The target is the bacterial CRISPR-associated protein Cas2.

Target sequence: MKCYLIIYDLRKYGNYDALYEAIKSYGTWGKIAESTWAVVTSQSAAQIRDYLLRFLDNDDRLMVIKSGAEAAWKNTIAKNEWLKEQLIRV

Starting nanobody, numbered sequentially along its chain: EVQLVESGGGLVQAGGSLRLSCAASGSIANFLNMGWYRQAPGKQRVVVASIFKSGAIAYSNSVKGRFTISRDNAKNTVYLQMNSLKPEDTAVYYCWLILGGGRDYWGQGTQVTVSS

Computed backbone of the complex, before any changes:
Amino acid sequence: MKCYLIIYDLRKYGNYDALYEAIKSYGTWGKIAESTWAVVTSQSAAQIRDYLLRFLDNDDRLMVIKSGAEAAWKNTIAKNEWLKEQLIRV
Amino acid sequence: EVQLVESGGGLVQAGGSLRLSCAASGSIANFLNMGWYRQAPGKQRVVVASIFKSGAIAYSNSVKGRFTISRDNAKNTVYLQMNSLKPEDTAVYYCWLILGGGRDYWGQGTQVTVSS
């Protein structure tokens, strides 16, 4: 299992509920900020990107990056204990 | 291995209804998303309706209020009830599913033709 950050910039004034449900469907997820989530999955970054693109517009921006073993944060939406468990791993 | 088999397509007059079925063989307990895509002549394949693992449902704006997606867990089958059909709904409809490991599967497609 690997932890990924999902970072987007939504360029249309539309309904992106399907994107949010797609991210949540990974089962282990945390919202970091308004445009940033963390997910835990056995998928690759490319597989996550390809899935989420189905719910984005052509002009939307998306980055999927594997988290490292070191992280620090302030005032994230997800709770501290969840972030410690997912981002600070061996 | 998962196989998807669609059925229920056909020719129908505008204003009519059809119900599509997609039966999945194999284990889908770890699915992320199941749903229906369609491809009209000369167009790209686009999402119509999806059921997420959470049970949440999403529809494209063009079918909201007319189409209803549902799932029978005991039969590993997803359905698309299509009401108030329009000529613009004419397309090949594909069942699609993606598993938690990231592998996805497509059905062979079933033709829906709506005559005016």
């Amino acid at each position: 299992m690997k932890c990924y950050l999902i970072i987007y910039d939504l360029r249309k004034y539309g309904n992106y509920d399907a994107l949010y449900e797609a991210i949540k469907s990974y089962g282990t997820w945390g919202k970091i900020a308004e445009s940033t989530w963390a997910v835990v999955t056995s998928q690759s970054a490319a597989q996550i990107r390809d899935y989420l693109l189905r719910f984005l517009d052509n002009d939307d921006r998306l980055m999927v990056i594997k988290s490292g073993a070191e992280a620090a944060w302030k005032n994230t939406i997800a709770k501290n204990e969840w972030l410690k468990e997912q981002l600070i791993r061996v | 291995e998962v196989q998807l088999v669609e059925s229920g397509g056909g020719l129908v007059q505008a204003g009519g209804s059809l119900r599509l079925s997609c039966a999945a063989s194999g284990s889908i307990a770890n699915f992320l998303n199941m749903g229906w895509y369609r491809q009209a002549p000369g167009k790209q394949r686009v999402v119509v309706a999806s059921i997420f693992k959470s049970g949440a449902i999403a529809y494209s704006n063009s079918v909201k209020g007319r189409f209803t997606i549902s799932r029978d867990n005991a039969k590993n089958t997803v359905y698309l009830q299509m009401n108030s059909l329009k000529p613009e709904d004419t397309a090949v409809y594909y069942c699609w599913l993606i598993l938690g490991g990231g592998r996805d599967y497509w059905g062979q497609g079933t033709q829906v033709t709506v005559s005016s």

All structures and binding outcomes here are computed predictions, not measurements.

The first mutant changes the binder's glycine 101 to asparagine, in CDR3, where the glycine only grazes the target's Ser42, Gln43 and Gln47. Where this mutation is made, predicted affinity is about preserved. Asparagine brushes the same residues and seems to add nothing, so the starting design remains the incumbent, the best design so far.

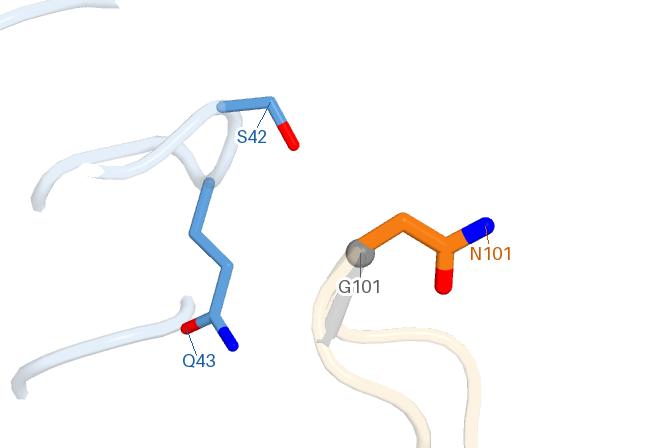
Glycine 101 to asparagine, with the old residue gray, the new one orange, and the target's Ser42 and Gln43 blue. Dashes in these pictures mark polar contacts in a single prediction; the text counts only contacts that most of the models share.

The next mutant pairs phenylalanine 52 to methionine, in CDR2, with isoleucine 98 to leucine, in CDR3. The phenylalanine lies against the target's helical residues Ala18, Glu21, Ala22 and Phe55, and the isoleucine against its Tyr51. Once both are introduced, the nanobody is predicted to become a far weaker binder. It cannot be placed reliably on Cas2. Both replacements are hydrophobic, which suggests that shape matters too, though neither can be blamed alone.

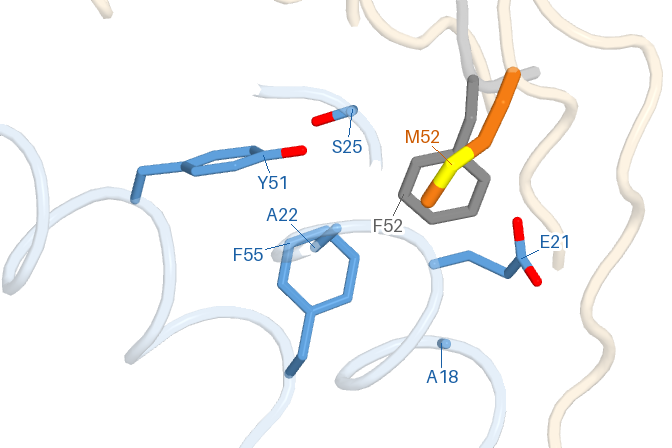
Phenylalanine 52 to methionine, with target residues including Ala18, Glu21, Ala22 and Phe55.

Now take glycine 100 to asparagine, at a CDR3 position whose backbone hydrogen-bonds to the target's Gln43. This mutant gives a predicted loss of affinity. Its bound arrangement is uncertain, but glycine permits backbone angles that other residues find costly, and the loop may need them to reach Gln43.

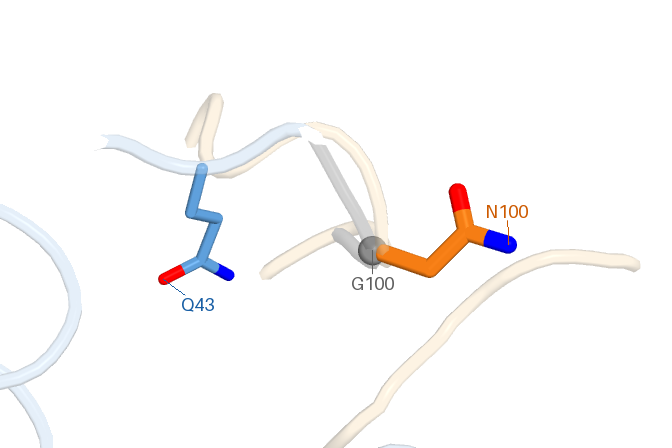
Glycine 100 to asparagine, beside the target's Gln43.

Phenylalanine 52 to arginine replaces the binder's ring that covers Ala18, Glu21, Ala22 and Phe55 of Cas2. Next to the incumbent, this mutant is expected to bind far worse. No dependable complex emerges. Arginine could in principle pair with Glu21, but burying a charge against alanines and an aromatic ring probably costs more than that would repay.

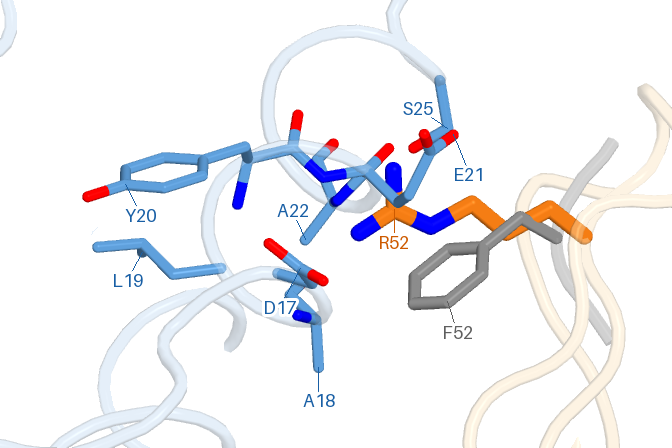
Phenylalanine 52 to arginine, laid onto the earlier design's pose near the target's Ala18, Glu21 and Ala22.

Also in CDR2, lysine 53 to serine shortens a side chain that hardly reaches the target's Ser25. With serine in place, the binder outperforms the incumbent in predicted binding. Ser53 hydrogen-bonds to the backbone of Ser25, and a short hydroxyl side chain plausibly fits this close approach better than a long, flexible, charged one. The mutation is carried forward.

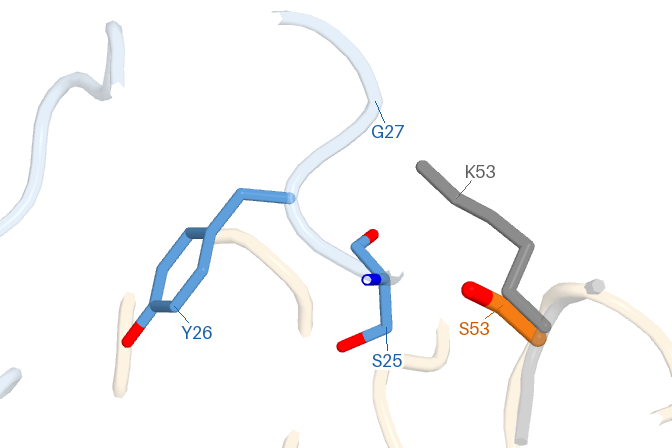
Lysine 53 to serine, with the target's Ser25, Tyr26 and Gly27.

Consider phenylalanine 52 to leucine together with serine 53 to leucine. In the incumbent, the ring contacts the target's Ala18, Glu21, Ala22, Ser25 and Phe55, while the serine bonds to the Ser25 backbone. Computed affinity for the target worsens sharply. The new contacts cannot be trusted, but leucine supplies neither a flat ring nor a hydroxyl, and either loss could be responsible.

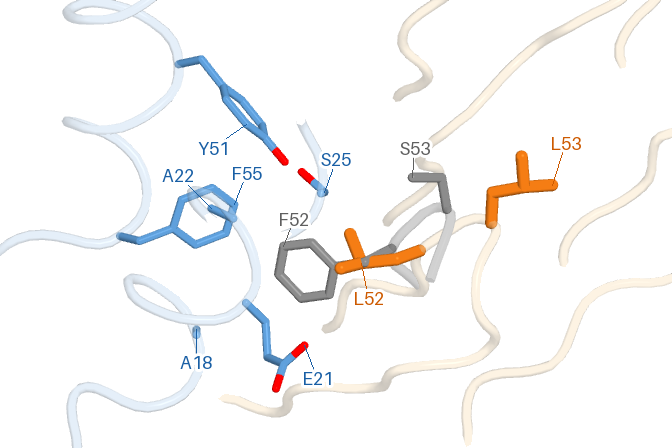
Phenylalanine 52 to leucine and serine 53 to leucine, overlaid on the earlier pose by the target's Ala22, Ser25 and Phe55.

Another mutant combines phenylalanine 52 to serine, on that same helical patch, with tryptophan 96 to proline, where CDR3 rests on the target's Tyr51 and Arg54. Where these mutations are made, modelled affinity falls steeply. There is no reliable binding mode. Two large aromatic surfaces disappear at once, and proline may also distort the base of the loop, so the causes cannot be separated.

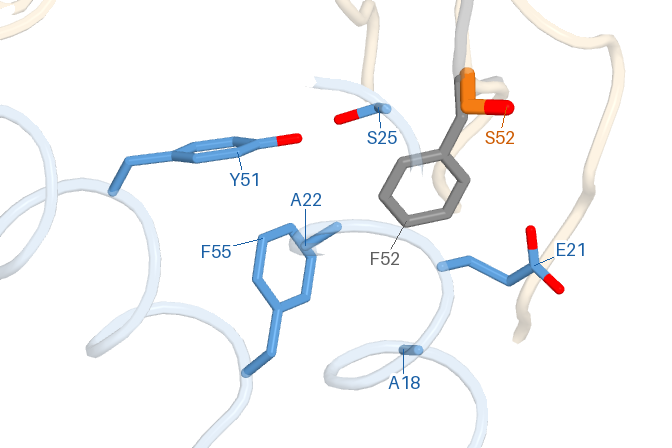
Phenylalanine 52 to serine, superimposed on the earlier pose with the target's Ala18, Glu21, Ala22 and Phe55.

Alanine 56 to histidine enlarges a CDR2 residue that sits against the target's Glu21. Once it is introduced, the nanobody is predicted to be a weaker binder. Histidine still meets Glu21, but hydrogen bonds vanish elsewhere, from the binder's Asn33 to the target's Tyr51 and from its Ser53 to the target's Ser25 backbone. The larger ring may nudge the binder out of register.

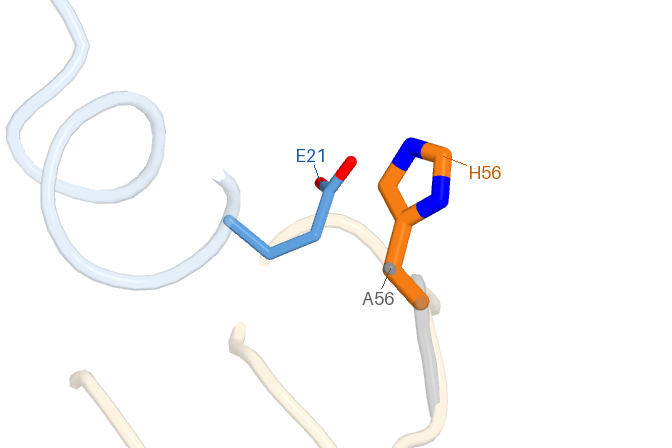
Alanine 56 to histidine, next to the target's Glu21.

In CDR3, glycine 102 to serine adds a small polar side chain where the binder skims the target's Gln43 and Gln47. The result is a large predicted loss of affinity. The mutant has no well-defined placement, and the glycine's faint contacts do not explain so large an effect.

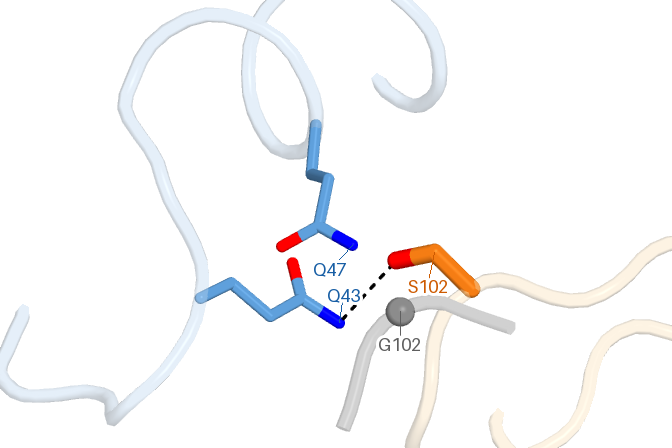
Glycine 102 to serine, with the target's Gln43 and Gln47.

Leucine 32 to threonine, in CDR1, comes with isoleucine 98 to serine. The leucine nestles against the target's Ser25, Tyr26 and Tyr51, and the isoleucine also leans on Tyr51. Compared with the incumbent, this mutant is expected to bind much worse. Its docking is unresolved. Smaller, more polar side chains probably strip hydrophobic cover from Tyr51, though the share of each is unknown.

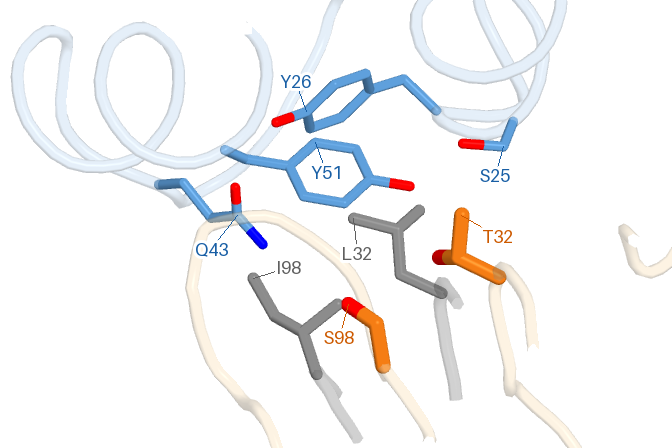
Leucine 32 to threonine and isoleucine 98 to serine, with the target's Ser25, Tyr26, Gln43 and Tyr51.

Two CDR3 neighbours change next: isoleucine 98 to threonine, against the target's Tyr51, and leucine 99 to isoleucine, in marginal contact with its Gln43. With both in place, the binder is predicted to underperform the incumbent by a wide margin. No trustworthy interface is obtained. It is tempting to blame the polar threonine, but a double mutant cannot establish that.

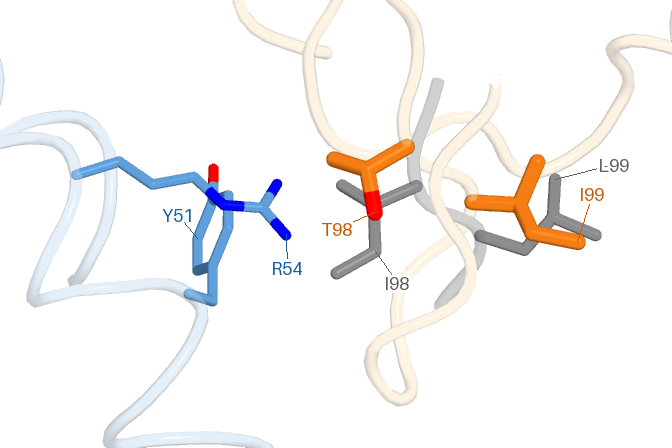
Isoleucine 98 to threonine and leucine 99 to isoleucine, with the target's Tyr51 and Arg54.

Leucine 99 to isoleucine now appears alone, at the binder position that scarcely meets the target's Gln43. Predicted affinity worsens greatly. The complex is again uncertain, and direct contacts offer no explanation; branching next to the backbone may disturb the shape of CDR3. Since this mutation suffices for a large loss, the preceding mutant tells us little about threonine.

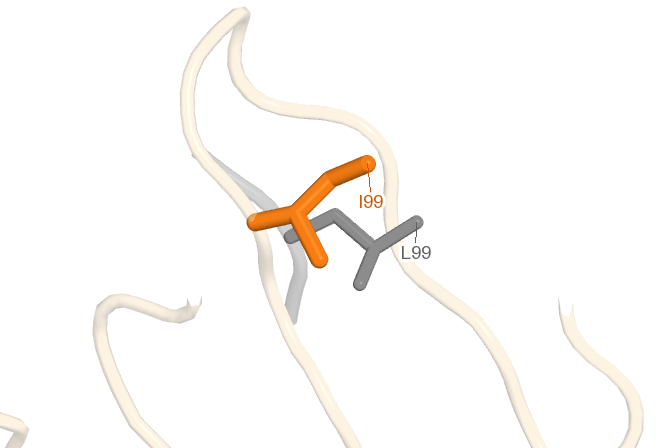
Leucine 99 to isoleucine, with no target residue close enough to be drawn.

Alanine 58 to proline alters a CDR2 residue lying on the target's Ala18. Where it is made, the binder's computed affinity drops. New contacts cannot be assigned with confidence. Proline restricts the backbone and lacks an amide hydrogen, either of which could unsettle this stretch.

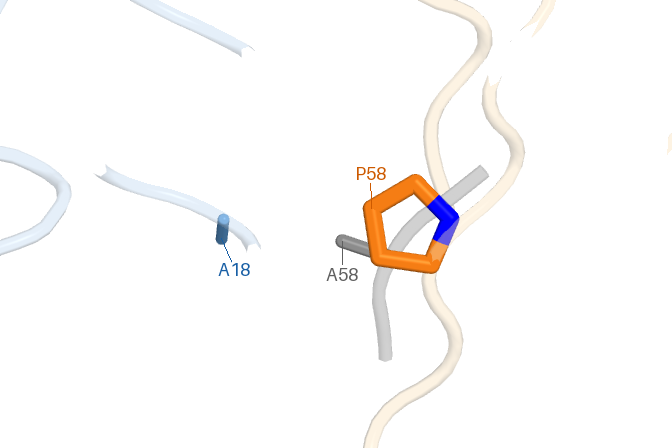
Alanine 58 to proline, beside the target's Ala18.

Glycine 102 to leucine puts a bulky hydrophobic group where CDR3 lightly touches the target's Gln43 and Gln47. Once it is introduced, the nanobody is modelled as a much weaker binder. It finds no convincing position on Cas2. Crowding is possible, but the much smaller serine also fares badly, so bulk may be only part of the reason.

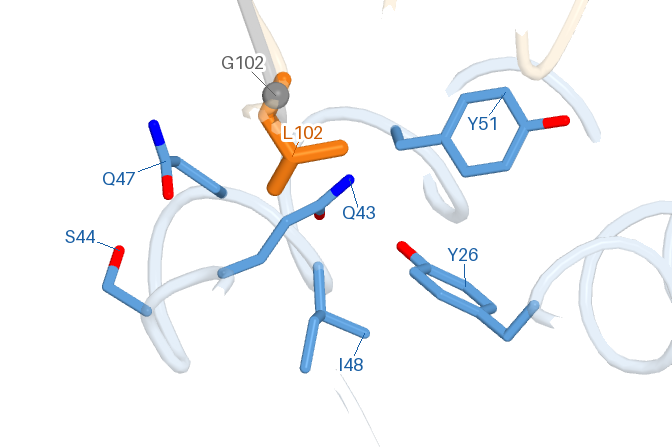
Glycine 102 to leucine, laid onto the earlier pose among target residues including Gln43, Gln47 and Tyr51.

Next come serine 54 to threonine, in CDR2, and glycine 101 to serine. In the incumbent, Ser54 only brushes the target's Glu21, as Gly101 does its Ser42, Gln43 and Gln47. The pair yields a predicted gain in affinity. Thr54 makes glancing contact with the target's Glu21, Lys24 and Ser25, and Ser101 with its Gln43 and Gln47. Such light contacts do not explain the gain or single out either mutation. Both are kept.

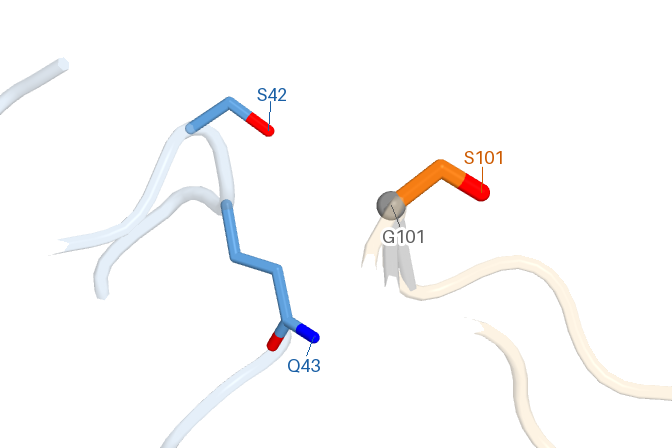
Glycine 101 to serine, with the target's Ser42 and Gln43.

Asparagine 33 to glycine removes a CDR1 side chain that presses on the target's Tyr51. Next to the incumbent, this mutant is predicted to bind better. Gly33 hardly reaches Tyr51, but the binder's framework Val47 now lies against the target's Arg54 and Phe55, and its Tyr59 backbone bonds to the target's Asn15. Meanwhile the binder's Tyr37 loses its hydrogen bond to Arg54, and its Trp96 leaves Tyr51. Removing the side chain seems to let the whole binder settle differently. This becomes the incumbent.

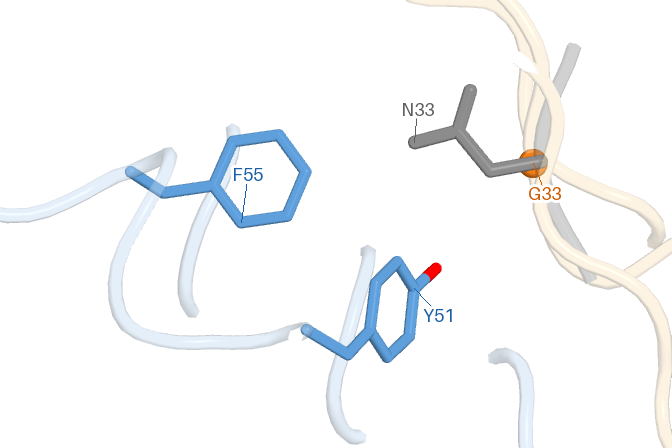
Asparagine 33 to glycine, with the target's Tyr51 and Phe55.

Glycine 102 to alanine adds a methyl group where the binder just grazes the target's Gln43 and Gln47. With alanine in place, predicted binding roughly matches the incumbent's. Ala102 sits more snugly against both glutamines, without evident benefit. The site apparently accepts a methyl, though not serine or leucine. The incumbent keeps its glycine.

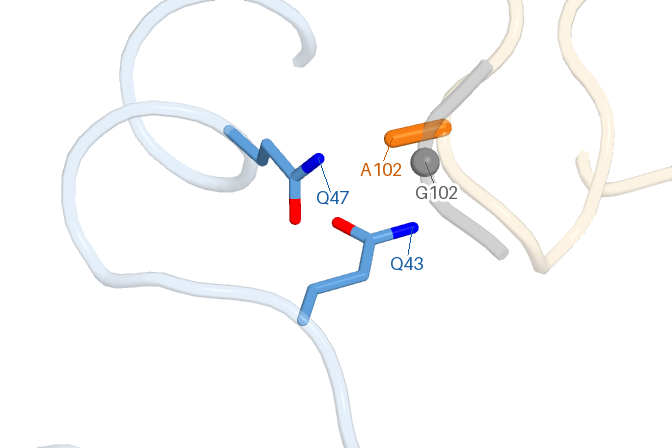
Glycine 102 to alanine, beside the target's Gln43 and Gln47.

Alanine 58 to valine is combined with isoleucine 98 to valine. The binder's alanine now rests on the target's Asp17 and Ala18, and its isoleucine on the target's Tyr51. Predicted affinity for the target improves. Val58 extends its contacts to the target's Glu21 and Val98 holds on to Tyr51, although the binder's Tyr59 loses its backbone bond to the target's Asn15. Fuller packing along the helix is a plausible reason, but neither mutation is tested alone. Both are carried forward.

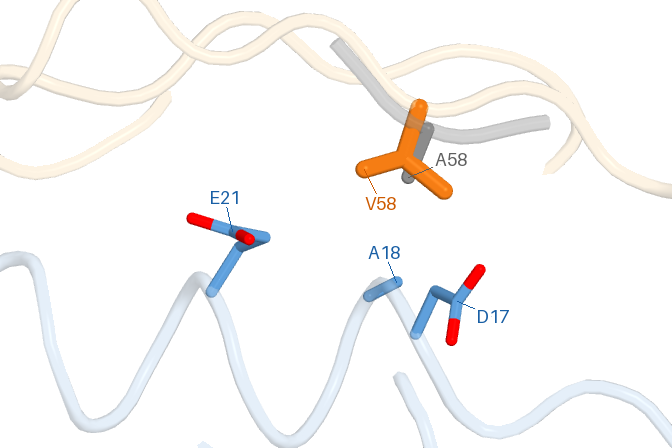
Alanine 58 to valine, with the target's Asp17, Ala18 and Glu21.

This mutant is the best design overall and is predicted to bind far better than the start. It carries asparagine 33 to glycine, lysine 53 to serine, serine 54 to threonine, alanine 58 to valine, isoleucine 98 to valine and glycine 101 to serine.

Final sequence: EVQLVESGGGLVQAGGSLRLSCAASGSIANFLGMGWYRQAPGKQRVVVASIFSTGAIVYSNSVKGRFTISRDNAKNTVYLQMNSLKPEDTAVYYCWLVLGSGRDYWGQGTQVTVSS

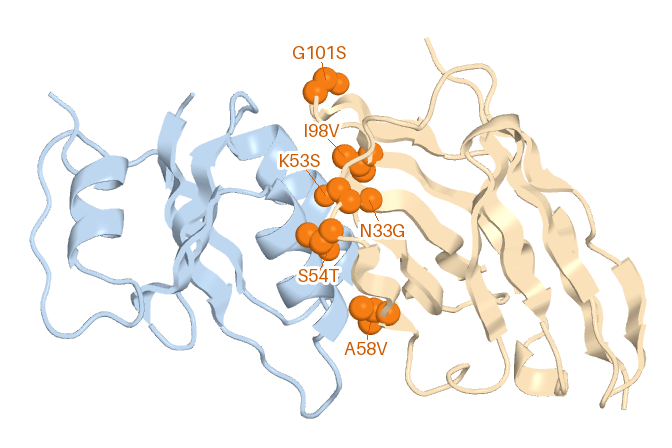
The final complex, with Cas2 pale blue, the binder pale orange, and side chains that differ from the start as orange spheres.

The predictions favor a binder that covers the Cas2 helices with well-fitted hydrophobic side chains. In the confidently modelled final interface, Phe52 lies on the target's Ala18, Glu21, Ala22, Ser25 and Phe55, and every mutant replacing it fares far worse. The binder's Leu32 and Val98 cover the target's Tyr51, its Trp96 and Val47 meet the target's Arg54 and Phe55, and its compact Ala56 and Val58 touch the target's Glu21.

Around this core, the favored design makes polar links from binder to target: Ser53 to the Ser25 backbone, the backbones of Gly100 and Ser101 to Gln43 and Gln47 respectively, framework Gln44 and Asn61 to Asn58 and Asn15, and a salt bridge from Asp104 to Arg54. The predictions also prefer glycine at binder position 33, and Thr54 with Ser101 as a pair. They argue against histidine at 56, proline at 58, and making 32 and 98 polar together. In CDR3 they favor keeping Leu99 and Gly100, with nothing larger than alanine at 102, since even residues that scarcely meet the target can matter greatly to predicted binding.